Biochemist: A phenylalanine on one of the target's helices sits among the nanobody's aromatic side chains, about a turn from a glutamate. The target is a Roadblock/LAMTOR2 domain-containing protein from Gemmatimonas.

Its sequence is: MATIRDLVNTLRRRDGVDAAVVLGRDGLLIDGTASDALDAEGLAAHVPPMALAAVEMGFAAQRGDFGLMVLEYSRGSVIVTSLSSDAFLLVLLQPEANLATLLYELRRHRAQLSALV

The starting nanobody, numbered sequentially rather than by an antibody scheme, is: QVQLVESGGGLVQAGGSLRLSCAASGFISSFYSSGWYRQAPGKEREFVAAIFTSSGNTYYADSVKGRFTISRDNAKNTVYLQMNSLKPEDTAVYYCAVFGLPSSPSSGRPAYWGQGTQVTVSS

Folding the sequences together gives this model.
Amino acid sequence: MATIRDLVNTLRRRDGVDAAVVLGRDGLLIDGTASDALDAEGLAAHVPPMALAAVEMGFAAQRGDFGLMVLEYSRGSVIVTSLSSDAFLLVLLQPEANLATLLYELRRHRAQLSALV
Amino acid sequence: QVQLVESGGGLVQAGGSLRLSCAASGFISSFYSSGWYRQAPGKEREFVAAIFTSSGNTYYADSVKGRFTISRDNAKNTVYLQMNSLKPEDTAVYYCAVFGLPSSPSSGRPAYWGQGTQVTVSS
């Protein structure tokens, strides 16, 4: 992937991905798209409070730096992963989406994703 | 730019107390945690204490638990370290640091470090 927009477009083409959003540490949208019923900027704004709790948990548990979290809901899942010291990626998945394959790909390509930001 | 200025260091006898201050200036609204670290001559910089802004939770190295207290005055953008029952082994340069997401105080990679203030505890 050469750009953040390429990342967003690639993720959105996967079956069951309703949103792919890259945001800064302050929760402001860098780039991203979501299905018509969702607000990409509003989704991005939810990430910093969740990430803050996750970072503190990692510190308290002596587990080190935050990498990613997966939130499972009755109608799908949400992935929040750090891309760099300055950015996060948010991905929304419908229930039929292949969560395991996406997590594998995100972990496999972490260095390339970090370079985008 | 953010600047961190430590003050309050000095020479004190064992058993005494000092209060360190770290005043932050500039645009700091995105920082969620502040911490204190110290470095004695010939040793690596080590974690002392951290405070998380949103939760108010505090964390301490085992060597200072019960003797040191970290606190924050949000209105003044200032973090404090109250150091009681000081021991000669507390002698070090003390640094404050601020952290922005996604980094953690455990990483040792803060957004900004202060310049440091010397604390010397005589026996």
């Amino acid at each position: 992937m050469a750009t953040i927009r390429d990342l967003v477009n690639t993720l959105r083409r996967r079956d069951g991905v309703d949103a792919a959003v890259v945001l800064g540490r302050d929760g402001l949208l860098i780039d991203g798209t979501a299905s018509d019923a969702l607000d990409a900027e509003g989704l991005a704004a939810h990430v910093p409070p969740m990430a803050l709790a996750a970072v503190e948990m990692g510190f308290a548990a002596q587990r080190g730096d935050f990498g990613l979290m997966v939130l499972e809901y009755s109608r799908g899942s949400v992935i929040v992963t750090s891309l760099s010291s300055d950015a996060f990626l948010l991905v929304l998945l419908q229930p039929e989406a292949n969560l395991a394959t996406l997590l594998y790909e995100l972990r496999r390509h972490r260095a390339q994703l970090s370079a985008l930001v | 730019q953010v600047q961190l200025v430590e003050s309050g260091g000095g020479l004190v006898q064992a058993g005494g107390s000092l209060r360190l201050s770290c005043a932050a200036s500039g645009f700091i609204s995105s920082f969620y945690s502040s911490g204190w670290y110290r470095q004695a001559p010939g040793k690596e910089r080590e974690f002392v204490a951290a405070i998380f802004t949103s939760s108010g939770n505090t964390y301490y190295a085992d060597s200072v638990k019960g003797r040191f207290t970290i606190s924050r005055d949000n209105a003044k953008n200032t973090v404090y370290l109250q150091m009681n029952s000081l021991k000669p082994e507390d002698t070090a340069v003390y640094y404050c640091a601020v952290f922005g997401l996604p980094s953690s105080p455990s990483s040792g990679r803060p957004a900004y470090w202060g310049q440091g203030t010397q604390v010397t505890v005589s026996s």

Structural biologist: That is target F59, near E56. The site combines this helical face with strand residues such as S82 and F88 and nearby loops. All the structures and the effects of substitutions are computed, not measured.

Biochemist: The first round puts Y59L in the binder's CDR2 and P102S in CDR3. Favourable or unfavourable for binding?

Structural biologist: Strongly unfavourable, by prediction. Binder Y59 originally hydrogen-bonds to target E56 and lies against E56, F59 and A60, while binder P102 rests on target S82, S84, S85 and F88. Leucine cannot make that bond and serine is more flexible than proline, but the variant has no reliable placement to show which matters.

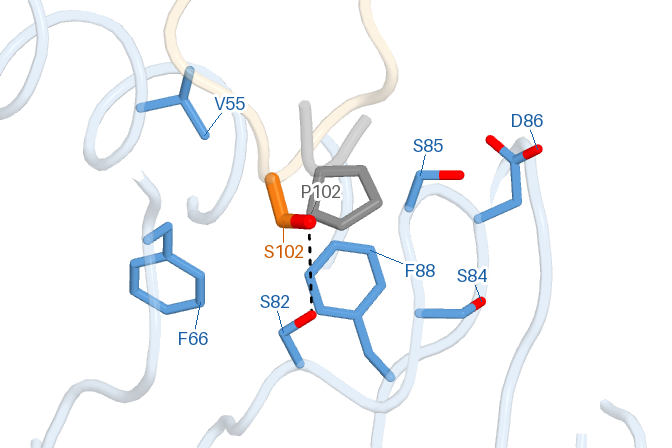
P102S near target S82, S84, S85 and F88, with the old side chain gray, the new one orange and target residues blue. Here and below, any dashes link polar atoms that lie close in one sampled model; a bond that most other predictions lack is treated as absent in the text.

Biochemist: What is the binding consequence of Y59F with L101Q in CDR3?

Structural biologist: Greatly reduced predicted binding. Binder L101 covers a hydrophobic patch of target P48, A51, L52, V55 and F88. Glutamine brings a polar amide there, while phenylalanine removes the hydroxyl that bonds to E56. Either could hurt, and the docking is uncertain.

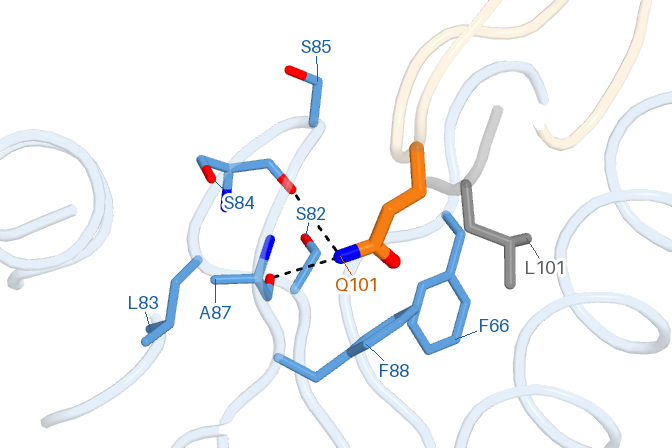
L101Q with target S82, S84, S85 and F88.

Biochemist: Weaker or stronger with F52R in CDR2 and P105T in CDR3?

Structural biologist: Far weaker, in the prediction. Binder F52 and P105 both lean on target F59, and F52 also on E56. Arginine might seem a partner for that glutamate, but no convincing complex emerges, perhaps because two nonpolar contacts are disturbed together.

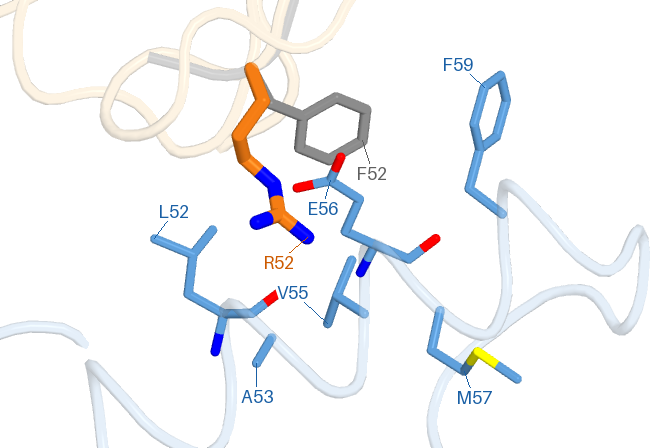
F52R overlaid on the earlier design's pose, beside target V55, E56 and F59.

Biochemist: How does Y59N with P102L stack up against the working design?

Structural biologist: Far behind in the modelling, with no dependable arrangement. Asparagine can hydrogen-bond but probably lacks tyrosine's reach to target E56. Leucine stays nonpolar but gives up proline's restraint on the loop.

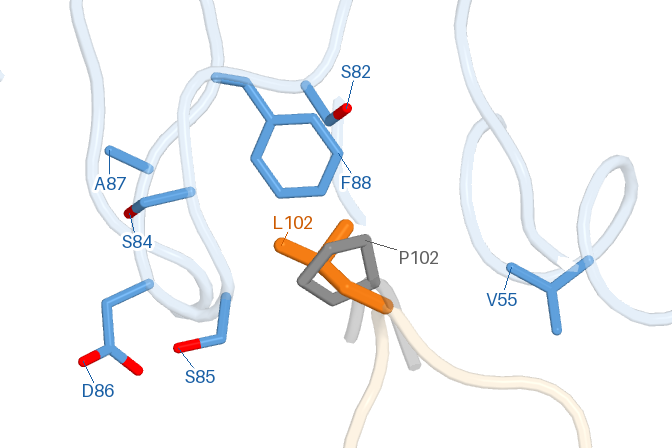
P102L with target S82, S84, S85 and F88.

Biochemist: Are Y32E in CDR1 and S54T in CDR2 favourable?

Structural biologist: The pair is predicted to be about neutral, so the working design stays. Binder Y32 touches target L52 and V55, whereas glutamate keeps only L52. Binder residue 54 just grazes L52 either way. The tyrosine ring seems dispensable.

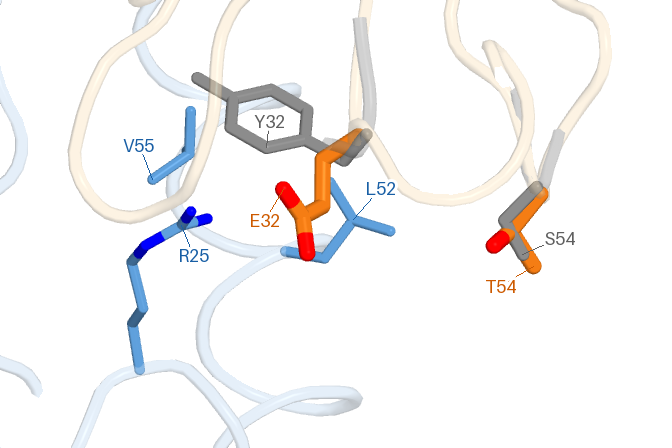
Y32E and S54T with target R25, L52 and V55.

Biochemist: What do Y59R and P102K do to binding?

Structural biologist: They sharply reduce it, as modelled, and leave the binder's position unresolved. Long, flexible cations replace the rings resting on target F59 and F88. Any attraction between arginine and target E56 apparently fails to compensate.

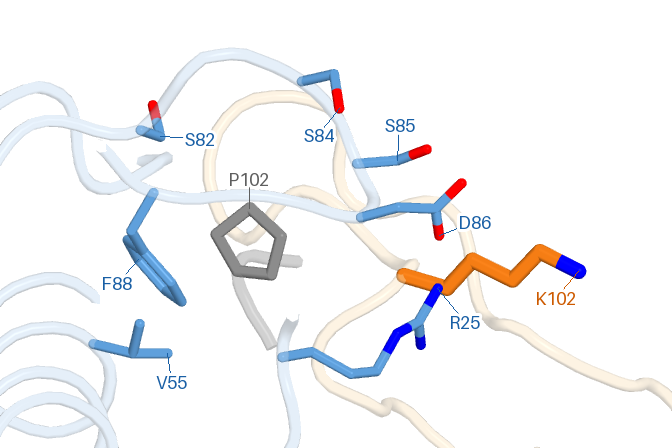
P102K overlaid on the earlier design's pose, near target S82, S84, S85 and F88.

Biochemist: Weaker or stronger with S54T and P102R?

Structural biologist: Weaker, by prediction. The threonine now settles against target L52, but the arginine keeps only target S84 and S85, losing S82 and F88. Binder L101 also leaves target V55 and picks up R25. Since S54T was part of a neutral pair, I suspect the arginine, though it isn't isolated.

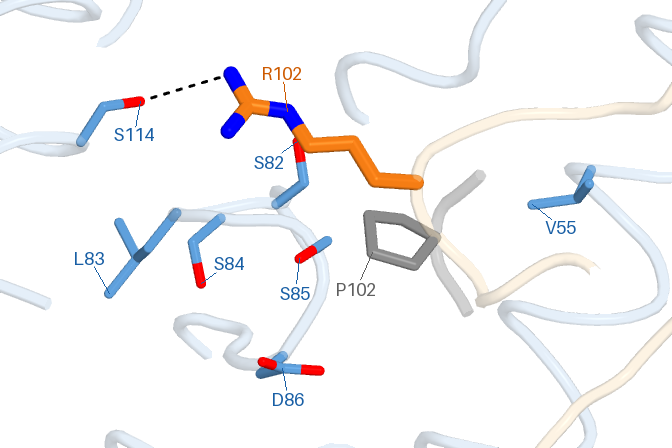
P102R with target S82, S84 and S85.

Biochemist: Where does F52Y with S104I in CDR3 stand against the working design?

Structural biologist: Well behind, computationally, without a trustworthy pose. Tyrosine merely adds a hydroxyl to the ring against target E56 and F59. Isoleucine adds bulk where binder S104 skims target V55, F59 and D65. Crowding at either place is possible, but the contacts don't settle it.

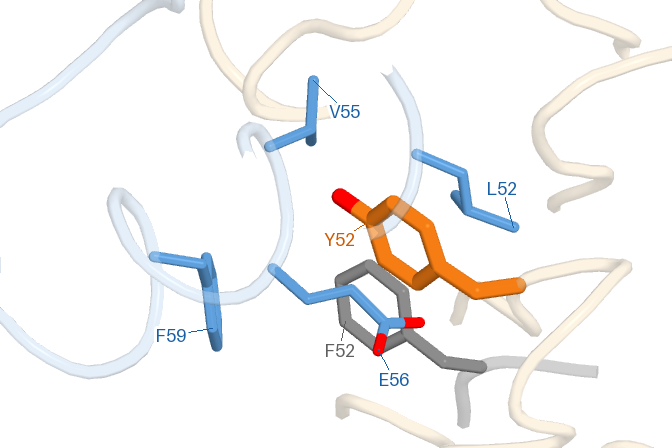
F52Y with target V55, E56 and F59.

Biochemist: Are F31M and Y32S, both in CDR1, favourable or unfavourable?

Structural biologist: Favourable in the prediction, and both enter the working design. Binder residue 31 trades a glancing contact with target R25 for one with L52, and the serine only brushes L52 and V55, where tyrosine packed. Meanwhile binder S30 comes against target R25 and hydrogen-bonds to the backbone of R25 and D26, although binder S106 leaves target F59. Shedding the two rings may let CDR1 approach that target loop.

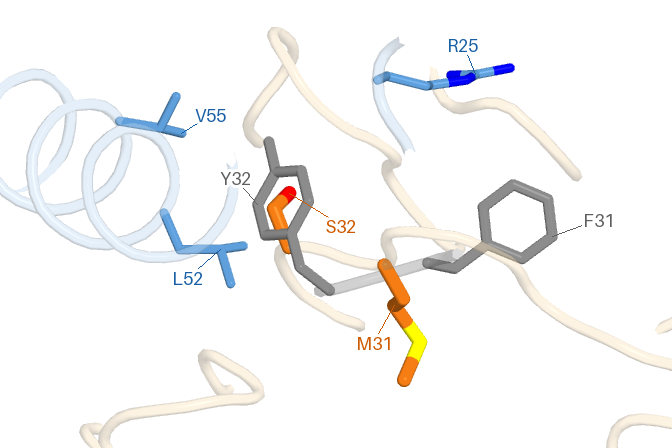
F31M and Y32S with target R25, L52 and V55.

Biochemist: What follows for binding from L101F with P102G?

Structural biologist: Reduced predicted binding. Both new residues form backbone hydrogen bonds with target S85. But phenylalanine loses leucine's contacts with target A51 and V55 and its backbone bond to R25, and glycine gives up proline's packing on S82, S85 and F88. Binder S30 loses its backbone partners too. The new bonds seem a poor exchange for that fit.

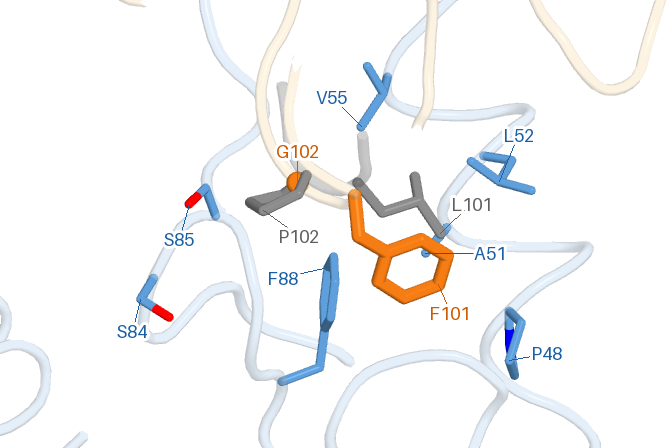
L101F and P102G with target A51, L52, V55, S85 and F88.

Biochemist: Weaker or stronger with S29N in CDR1 and F52I?

Structural biologist: Much weaker, as computed, with no credible docking. Binder S29 has only a marginal contact with target D26, so F52I is the likelier culprit. Isoleucine is hydrophobic but offers target F59 no flat aromatic face.

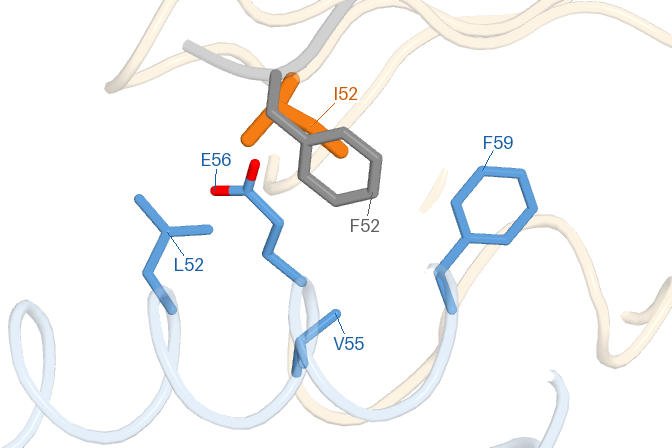
F52I with target V55, E56 and F59.

Biochemist: How does F52R with S106L in CDR3 compare with the working design?

Structural biologist: It is predicted to fall far behind, and its placement is unclear. Binder S106 now lies against target G64, where leucine may be too bulky. F52R has also fared badly with two different partners, which suggests that the ring matters.

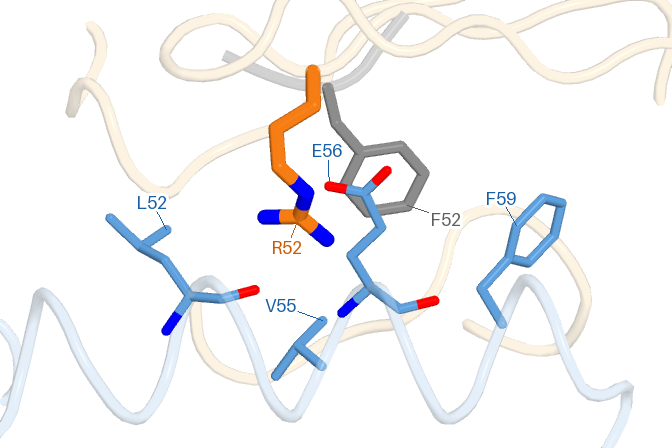
F52R overlaid on the earlier design's pose, near target L52, E56 and F59.

Biochemist: Is M31I with P102T favourable?

Structural biologist: Unfavourable, in the modelling. Binder residue 31 still just grazes target L52. Threonine keeps target S82 and F88, drops S85 and gains a backbone bond to F66. Binder S104 also bonds to target D65, but binder L101 loses target A51 and V55. As with arginine and glycine at 102, a shifted CDR3 may be covering the hydrophobic patch less well.

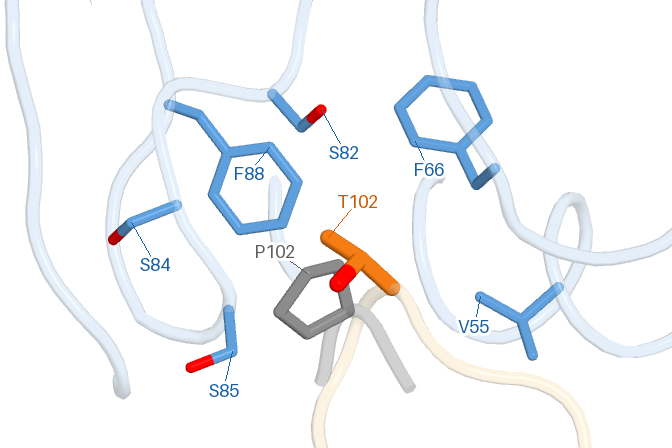
P102T with target F66, S82, S85 and F88.

Biochemist: What is the effect on binding of Y59F with S107T in CDR3?

Structural biologist: A predicted reduction. The binder's new phenylalanine still meets target F59 and A60 but loses both the hydrogen bond and the packing with E56. Binder residue 107 remains at the fringe of target D65, so the missing hydroxyl is the likely cause.

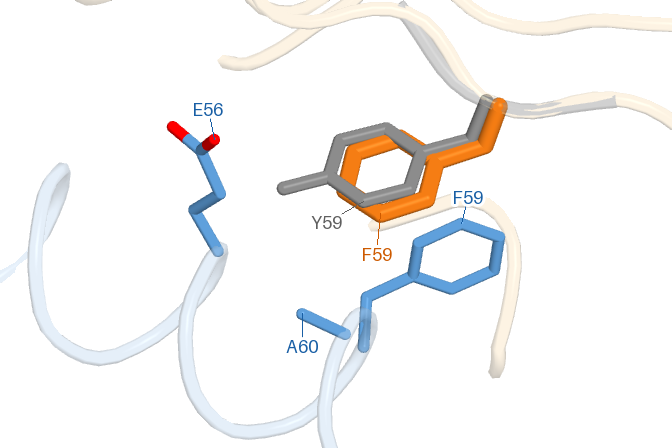
Binder Y59F with target E56, F59 and A60.

Biochemist: Weaker or stronger with S30D in CDR1 and S106N?

Structural biologist: Weaker, by prediction. Aspartate forms a salt bridge with target R25 in place of serine's bonds to the R25 and D26 backbone. Asparagine moves from target G64 to F59, bonding to its backbone. Binder P102 swaps target F88 for F66, and binder Y59 loses target A60. Those losses may outweigh the new polar contacts.

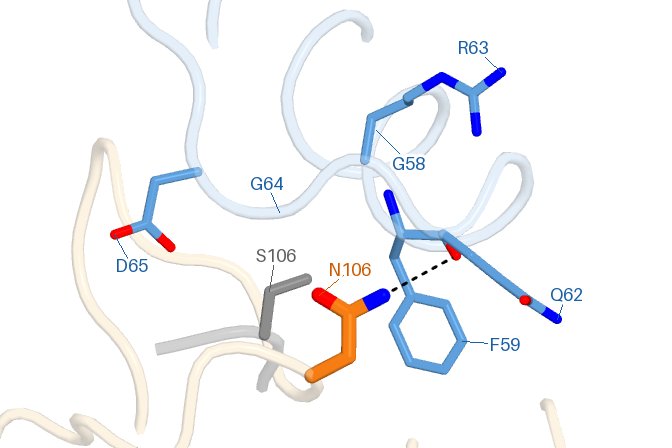
S106N with target F59, G64 and D65.

Biochemist: How does S55A in CDR2 with G100A in CDR3 stack up?

Structural biologist: Ahead in the prediction, so both are kept. Binder residue 55 loses its hydrogen bond to target E56, though binder N57 and Y59 retain theirs. Binder residue 100 touches target R25 only lightly, before and after. Alanine might stiffen CDR3, but the contacts don't explain the gain.

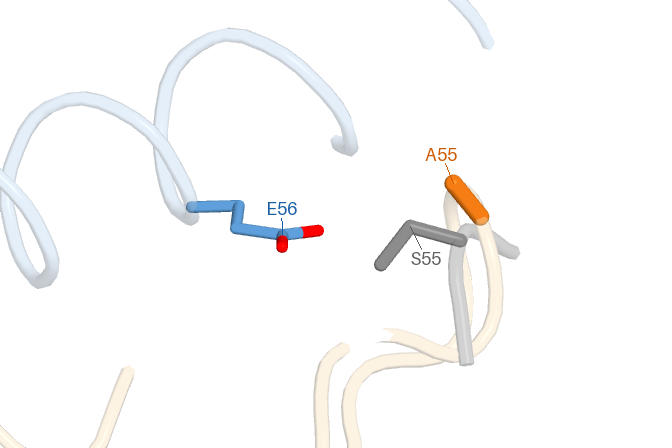
S55A beside target E56.

Biochemist: Which design is best overall?

Structural biologist: That one, carrying F31M, Y32S, S55A and G100A. It is predicted to bind far better than the start, with moderate confidence in the interface.

Its sequence is: QVQLVESGGGLVQAGGSLRLSCAASGFISSMSSSGWYRQAPGKEREFVAAIFTSAGNTYYADSVKGRFTISRDNAKNTVYLQMNSLKPEDTAVYYCAVFALPSSPSSGRPAYWGQGTQVTVSS

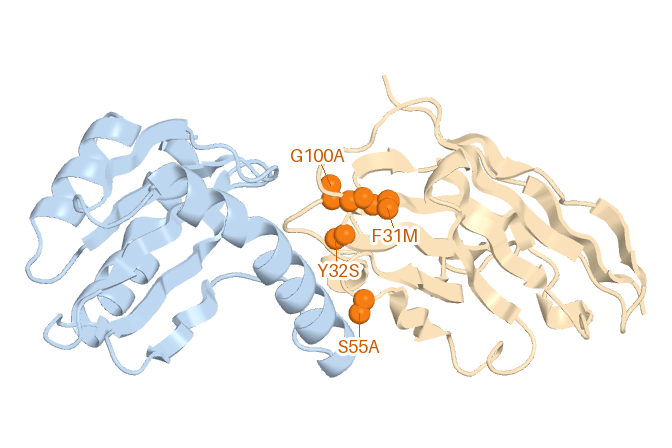
The final complex, with the target pale blue, the binder pale orange and side chains that differ from the start as orange spheres.

Biochemist: So what does this target want from a binder?

Structural biologist: The predictions favor rings around target F59, supplied by binder F52, Y59, P105 and framework F47. Target E56 takes hydrogen bonds from binder N57 and Y59, while the one from position 55 seems expendable. Leucine at binder 101 suits the patch of target P48, A51, L52, V55 and F88, with proline at 102 against S82, S85 and F88. In CDR1, they favor serine at 30 for the target's R25 backbone, alongside methionine and serine at 31 and 32.

Because substitutions came in pairs, individual effects remain inferences. Still, the predictions argue against replacing binder F52, Y59, L101 or P102, even conservatively, against enlarging S106, and against trading close nonpolar packing for an extra hydrogen bond or salt bridge.